# Redesigning a minibinder against a 3-hydroxyacyl-CoA dehydrogenase domain protein

The target was a 3-hydroxyacyl-CoA dehydrogenase C-terminal domain-containing protein from Salicibibacter cibi.

Target sequence: MSSKAMIFFTTSKINSVNYIASLTEDPKKVVGLQFIGYFESIKIVELIKGIHTSQKTLMDAQNILKKMDKEVIILKDSPGFMINRLVFTLINESIHLLNEGIGTPKNIDDEMELGMGMAIGPLKLADKIGLDNTLKILHHLYEETGNNKYLPCPLLKNMVNAGYVGVKSNVGFFNYSAEILDFPIFNT

Starting minibinder: SSSITVIVLFPIDDDDGRPRVVPIATIEVDDDDPDLLRRILNALEFADDDDAALEELRSELSS

Backbone model:
């Protein structure tokens, strides 16, 4: 029956739920849905309550996500929510290690994958997200919090300016081209 | 059948720089099977703030 439960999801990492809701005629029905990566592969998602988001909207959204076998964490609307603040901080620090010559991209990602059991290392993850998107998200976190730990590493900005934005450009911290490319930023 | 209407939004600036939201998709989520919503969320992947990728997805879903 199409009785009239209606939910507006925003999945943006750089626009608050309150902002998106302010652009609608029905802000009580707007809720954030936040995750990183492939929805089918993740087991937990964040539901983000804006100031106007109704309890009914939260319950309806939660029920839909539980039908899709997702655990749900309900959070208030804040810059980077939860997972983004953790993940993009790790990515930015990983880029700093690389910029300082501490190790190669493979060294850094192997440490996190083999040593910490992460399903994907932070530099491969940044390449999948897109380095341009990663830069945008870090700028957003810095602008909203004023905390220098989110200030993007200059290497990230330089790579984006050079057109190396990750998987979608076939080259980022790693090479995704079918050809062996002579792009010497990170020679073995 | 019983359903919930789900709308996935993203913000755009129009040609005059005025902000607004548009739907990526408008979905009837059936009681028995939220498969279409799952497929749309999978298609977002890592693209949820990539304006060009979101516009391409929206265009494909509108056809």
């Amino acid at each position: 029956m199409s009785s009239k439960a209606m939910i507006f999801f925003t999945t943006s990492k750089i626009n608050s739920v309150n902002y998106i809701a302010s652009l609608t005629e029905d802000p009580k029905k707007v809720v954030g849905l936040q995750f990183i990566g492939y929805f089918e592969s993740i087991k937990i998602v964040e539901l983000i309550k804006g100031i106007h988001t109704s309890q009914k909207t939260l319950m309806d959204a939660q029920n839909i996500l539980k039908k899709m076998d997702k655990e749900v964490i309900i959070l208030k609307d804040s810059p980077g929510f939860m997972i983004n603040r953790l993940v993009f901080t790790l990515i930015n620090e990983s880029i700093h290690l690389l910029n300082e010559g501490i190790g190669t991209p493979k060294n850094i990602d192997d440490e996190m994958e083999l040593g910490m059991g992460m399903a994907i290392g932070p530099l491969k993850l940044a390449d999948k997200i897109g380095l341009d998107n990663t830069l945008k998200i870090l700028h957003h976190l810095y602008e909203e919090t004023g905390n220098n730990k989110y200030l993007p590493c200059p290497l990230l900005k330089n790579m984006v300016n050079a057109g190396y934005v990750g998987v979608k450009s076939n080259v980022g911290f790693f090479n995704y081209s079918a050809e062996i490319l002579d792009f010497p930023i990170f020679n073995t | 059948s019983s359903s919930i209407t789900v709308i996935v939004l993203f913000p755009i600036d129009d040609d005059d720089g005025r902000p607004r939201v548009v739907p990526i998709a408008t979905i009837e989520v059936d009681d028995d099977d939220p498969d279409l919503l799952r497929r749309i969320l999978n298609a977002l992947e890592f693209a949820d703030d990539d304006d060009a990728a979101l516009e391409e997805l929206r265009s494909e879903l509108s056809s």

All structures and effects on binding described here were computed, and none was measured.

## The binder's helix and its neighbours

The first round made R38K+L41R in the binder's helix, where R38 lay against target F39 and M68, and L41 against target L33 and F39. The pair was predicted to be deleterious, so the starting design remained the baseline. The binder shifted, K38 found no lasting partner, and R41 met target F35 instead. Putting a charge into a hydrophobic patch was a plausible cause, though either change could have contributed.

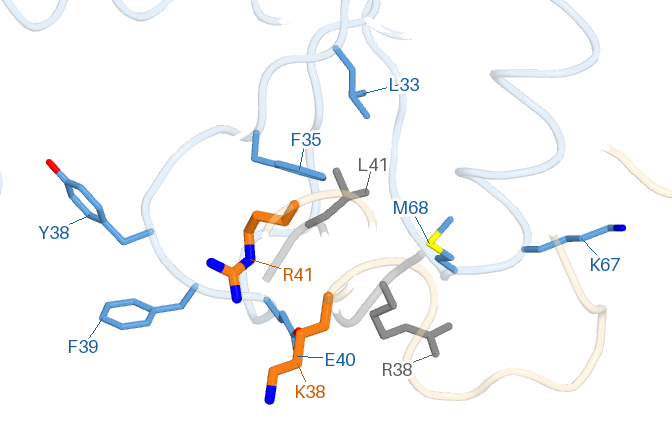
Binder changes L41R and R38K near target L33, F35, F39 and M68, with old side chains in gray, new ones in orange and target residues in blue. In every panel, a dashed line is a polar contact in that particular model; only those that persist from model to model count as bonds in the text.

Next came V6S+R38K+D50S. V6, in the binder's first strand, touched target F9, R38 touched target F39 and M68, and loop residue D50 formed a salt bridge with target K168. The prediction was strongly deleterious. No reliable binding arrangement emerged, so the cause could not be traced, although the changes removed both a nonpolar side chain and a charge pair.

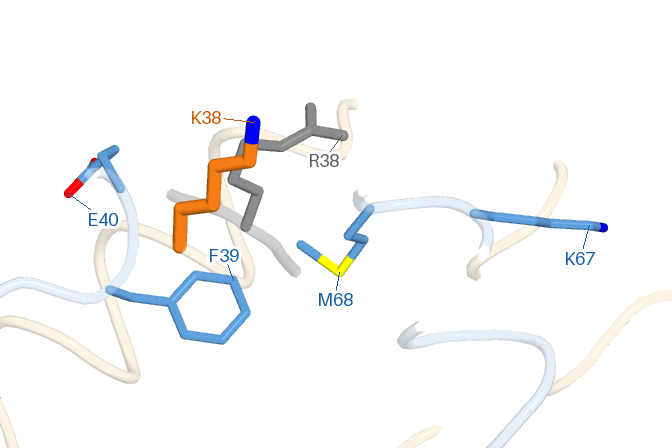
Binder change R38K beside target F39, E40, K67 and M68.

Round 3 tried P34I+E45Q at helix positions that touched target M68 and Y38, respectively. This was predicted to be neutral, and the baseline stayed. I34 reached target K67 as well as M68, while Q45 kept its contact with target Y38. Glutamine has nearly the shape of glutamate, which suggested that the charge at position 45 was dispensable.

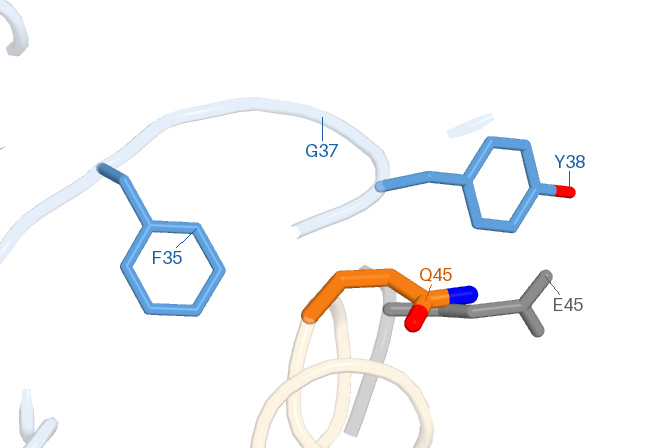
Binder change E45Q beside target F35, G37 and Y38.

In T5L+L41M, the binder's T5 made backbone hydrogen bonds with target A5 and I7 and touched target M6, while L41 met target L33 and F39. The combination was predicted to be deleterious. L5 kept the same contacts, as backbone pairing often allows, but M41 lost target L33. Both replacements of L41 had now lost that contact, hinting that leucine's branched shape suited the patch.

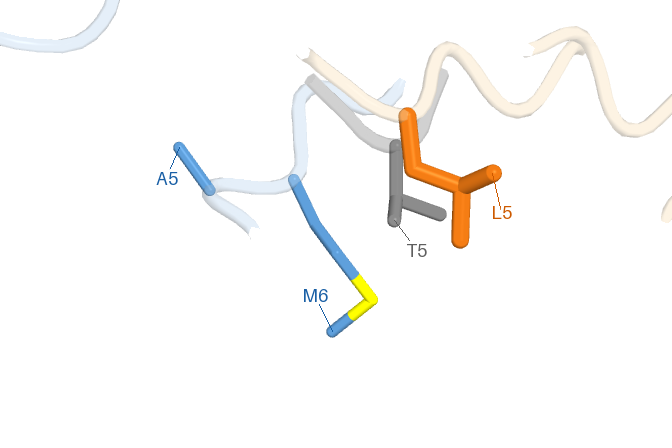
Binder change T5L beside target A5 and M6.

## The strands, helix and acidic loop

Round 5 combined P19V+L44F+D49S. P19, in the binder's second strand, rested on target Y19 and L23, and L44 grazed target T11. Loop residue D49 touched target S12, K13 and I14, with hydrogen bonds to target S12, K13 and K136. A strongly deleterious effect was predicted. The variant could not be placed with confidence, leaving it unclear whether the extra bulk, the lost proline or the shortened loop side chain was responsible.

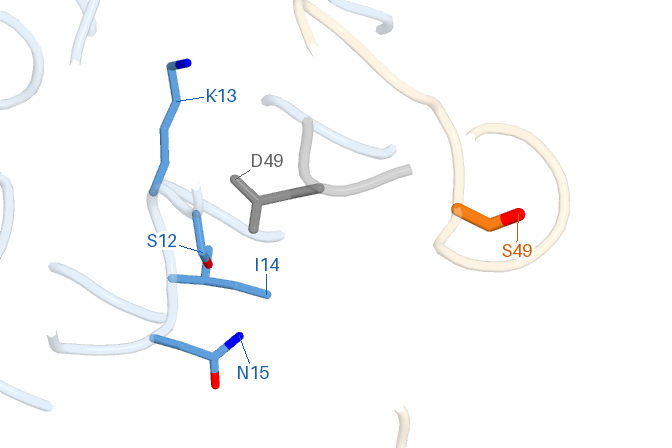
Binder change D49S, with the variant laid onto the earlier design's pose, near target S12, K13, I14 and N15.

V6L+R20E+E45R altered binder residues that touched target F9, brushed target L23 and lay against target Y38, respectively. The set was predicted to be deleterious. Yet L6 added target I7 and I64, and R45 added target F35, G37 and a hydrogen bond to Y38. E20 stayed peripheral. Binder I4, T5 and P34 each lost contact, so the larger side chains may have disturbed the fit elsewhere.

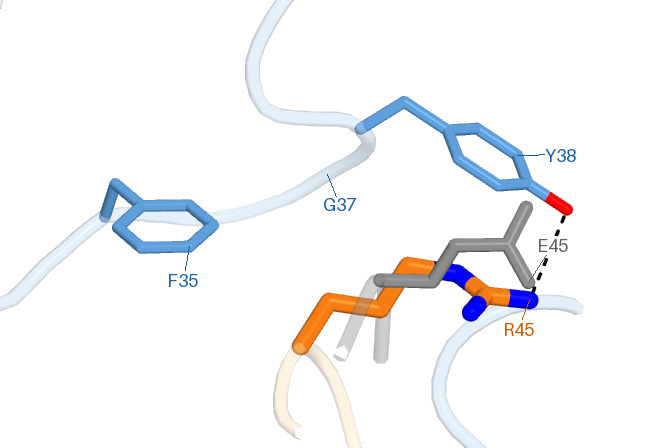
Binder change E45R beside target F35, G37 and Y38.

Round 7 made R20Q+P34V, where the binder's R20 only skimmed target L23 and P34 touched target M68. Predicted to be beneficial, this pair became the new baseline. Q20 remained marginal, V34 met target K67 and M68, and binder D48 gained a hydrogen bond to target T11. Valine may have suited the nonpolar parts of lysine and methionine, but I34 had made the same contacts in a neutral round, so they did not fully explain the gain.

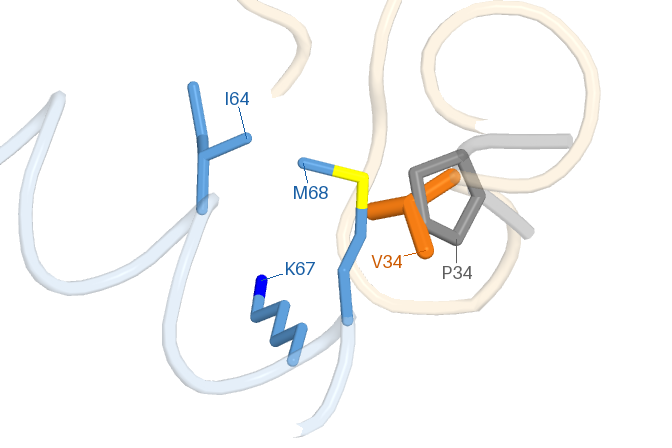
Binder change P34V beside target I64, K67 and M68.

P11L+N42R+A47I followed. In the binder, P11 touched target I20, N42 lay against target E40 and hydrogen-bonded to the backbone of target F39 and E40, and A47 had no lasting partner. The trio was predicted to be beneficial and was carried into the baseline. L11 now lay against target N15 and Y19, R42 kept touching target E40 without the hydrogen bonds, and I47 made no regular contact. Binder L41 also reached target M68, and binder E45 bonded to the backbone of target F39. Leucine against an aromatic ring and a positive charge near E40 both made chemical sense, but neither was tested alone.

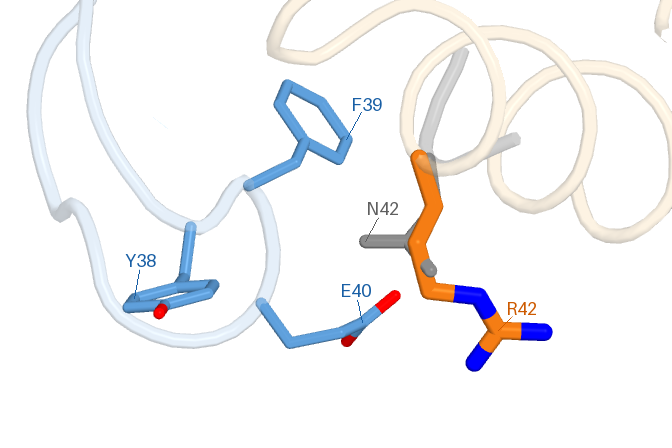
Binder change N42R beside target Y38, F39 and E40.

## The acidic loop and the first strand

Round 9 tested V6A+D51E. The binder's V6 touched target F9, while D51 had a hydrogen bond to target N133 and a salt bridge to target K168. The predicted effect was neutral, and neither change was kept. A6 still reached target F9, so a small nonpolar side chain seemed sufficient. E51 lost its partners, and binder D50 lost its salt bridge to target K136, suggesting that these polar links contributed little.

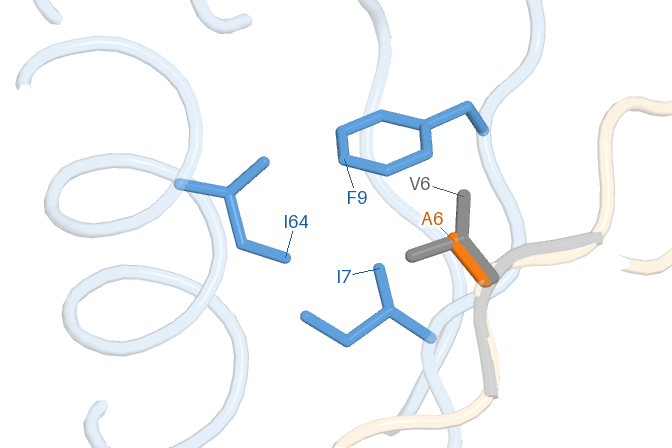
Binder change V6A beside target I7, F9 and I64.

L11Q+R38D+D49M replaced a binder leucine lying against target N15 and Y19, an arginine against target F39, E40 and M68, and an aspartate against target S12. This was predicted to be strongly deleterious. M49 nevertheless spread across target K13, I14, N133, K136 and I137, Q11 hydrogen-bonded to target N15, and D38 paired with target K70. However, Q11 left target Y19, and D38 left target F39 and E40. Losing these aromatic contacts, and bringing a negative charge near E40, may have outweighed the additions.

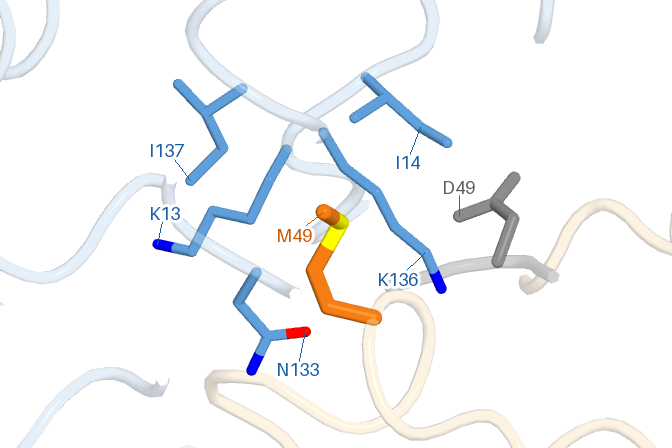
Binder change D49M, with the old binder laid onto the new pose, near target K13, I14, N133, K136 and I137.

In E45L+D51F, the binder's E45 touched target F35 and Y38 and bonded to the backbone of target F39, while D51 engaged target N133 and K168. The prediction was again strongly deleterious. L45 touched only target G37, and F51 had no lasting partner. Since losing D51's contacts had been tolerated earlier, suspicion fell on leucine, which lacks glutamate's reach and polar tip, although an exposed phenylalanine could also have been costly.

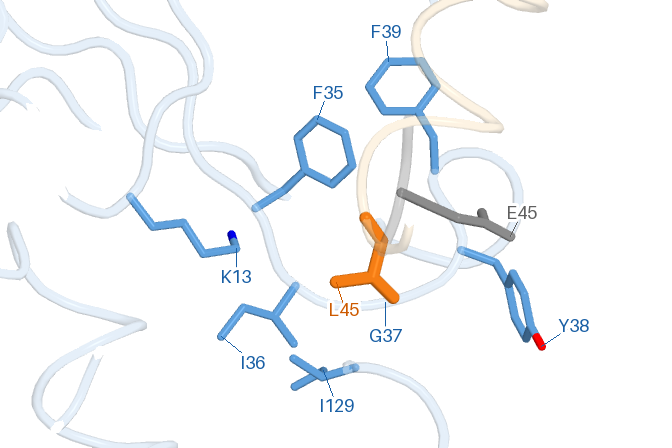
Binder change E45L near target F35, G37, Y38 and F39.

Round 12 made L9Y+D49S. The binder's L9 touched target F8 and paired with the backbone of target F9, and D49 touched target S12. These changes were predicted to be deleterious. Y9 kept the pairing and added target T24, but binder I7 lost target M6, and S49 had no regular contact. The ring may have been too bulky for the paired strands to sit as before.

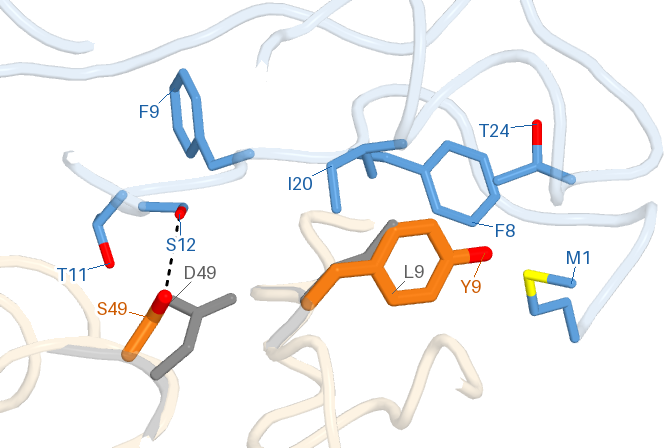
Binder changes L9Y and D49S near target F8, F9, S12 and T24.

S3A+L11A+V34P changed a binder serine that grazed target A5, the leucine against target N15 and Y19, and the valine against target K67 and M68. A deleterious effect was predicted. A3 stayed marginal and P34 touched the same residues as valine had, whereas A11 only brushed target N15 and I20. Shortening L11 was the most visible loss, although the restored proline could have mattered too.

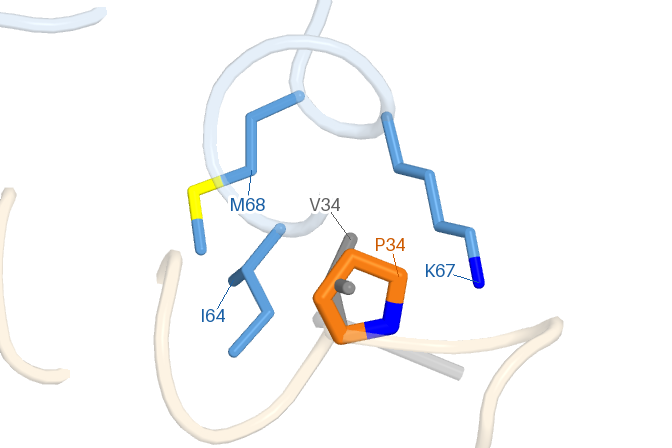
Binder change V34P beside target I64, K67 and M68.

## The strands and nearby polar contacts

Round 14 paired L9F+E28S. Binder L9 lay against target F8 and bonded to the backbone of target F9, while E28, in the second strand, formed a salt bridge with target K4. The pair was predicted to be deleterious. F9 of the binder added target T10, I20 and V30, but S28 lost the salt bridge. Either crowding by the ring or the missing charge could have accounted for the result.

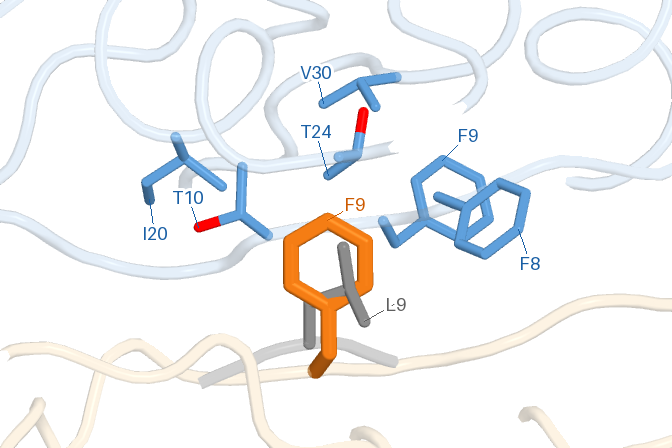
Binder change L9F among target F8, F9, T10, I20 and V30.

I7D+L11Y+F46S came next. The binder's I7 touched target M6 and F8 within the strand pairing, L11 met target N15 and Y19, and F46 nestled among target G37, Y38, L125, K128 and I129. The set was predicted to be strongly deleterious. Y11 added target I20 and L23, but D7 lost target M6, and S46 kept only a hydrogen bond to target K128. Charging the nonpolar strand surface and vacating the phenylalanine's site were both likely costs.

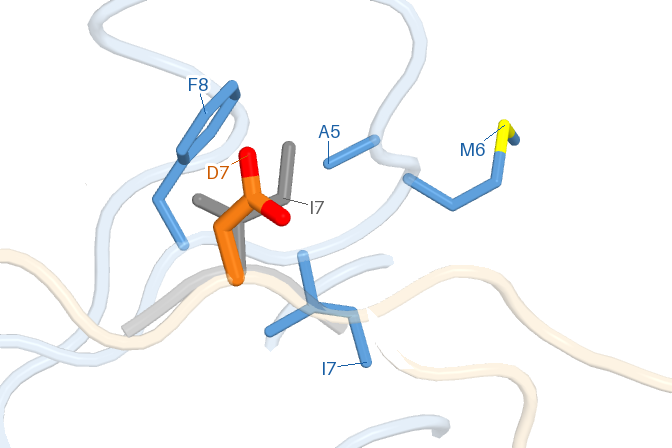
Binder change I7D beside target A5, M6, I7 and F8.

In D30H+D49S, the binder's D30 grazed target K67 and D49 touched target S12. The predicted outcome was neutral, leaving the baseline in place. H30 had no lasting partner and S49 only skimmed target S12, while binder D32 replaced D31 in a salt bridge to target K67. Neighbouring acidic residues seemed able to cover for each other. The tolerance of D49S also pointed to L9Y as the likelier problem in round 12.

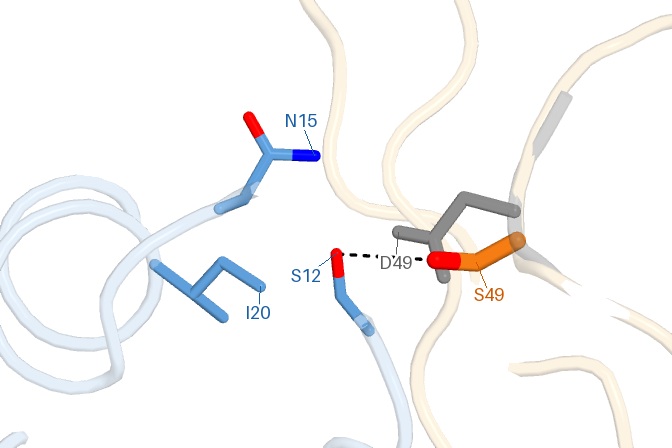
Binder change D49S near target S12, N15 and I20.

Round 17 tried L9F+R42Q, with binder L9 beside target F8 and F9 and binder R42 against target E40. This was predicted to be deleterious. The new phenylalanine reached target T10 and I20, and Q42 added target Y38 and hydrogen bonds to the backbone of target F39 and E40, while the binder's acidic loop lost contacts. Every variant with a ring at position 9 had fared worse, consistent with crowding, though the lost charge at position 42 may have contributed.

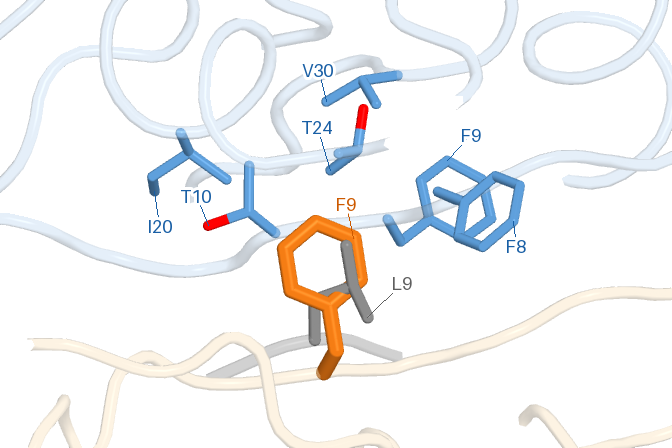
Binder change L9F beside target F8, F9, T10 and I20.

## What the target wants from a binder

The best design was the baseline from round 8, carrying P11L+R20Q+P34V+N42R+A47I. Together these changes were predicted to be strongly beneficial relative to the start, with a confidently modelled interface.

Final minibinder: SSSITVIVLFLIDDDDGRPQVVPIATIEVDDDDVDLLRRILRALEFIDDDDAALEELRSELSS

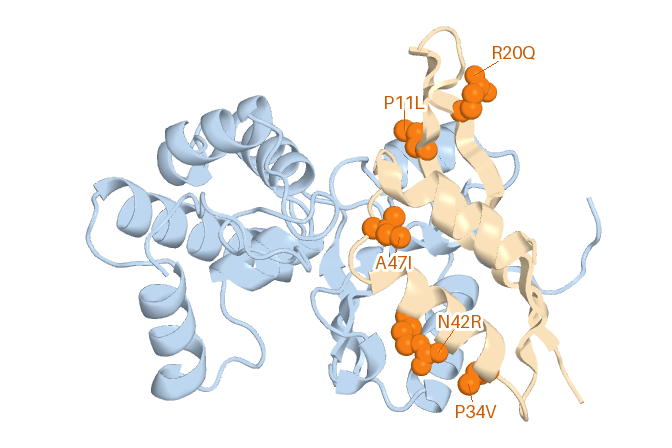
The whole final complex, with the target in pale blue, the binder in pale orange and side chains that differ from the start as orange spheres.

Because changes always came in groups, preferences at single positions remained inferences. The predictions favored a binder strand paired with the backbone of target A5, I7 and F9, bearing aliphatic side chains at binder positions 4, 7 and 9 and valine or alanine at 6. Leucine at binder position 11, against target Y19, fared better than the alternatives tried.

Along the binder's helix, they favored V34 and L37 by target M68, L41 by target L33 and F39, and arginines at 38 and 42 near target E40. Binder position 45 suited a long polar side chain such as glutamate or glutamine, and F46 supplied an aromatic ring for the site around target Y38, L125 and I129. The acidic loop faced target lysines but tolerated some conservative or small polar replacements.

The predictions argued against rings at binder position 9, charges in the nonpolar patches and shrinking the large hydrophobic side chains. Extra contacts alone were a poor guide, since several variants gained them and were still predicted to bind less well.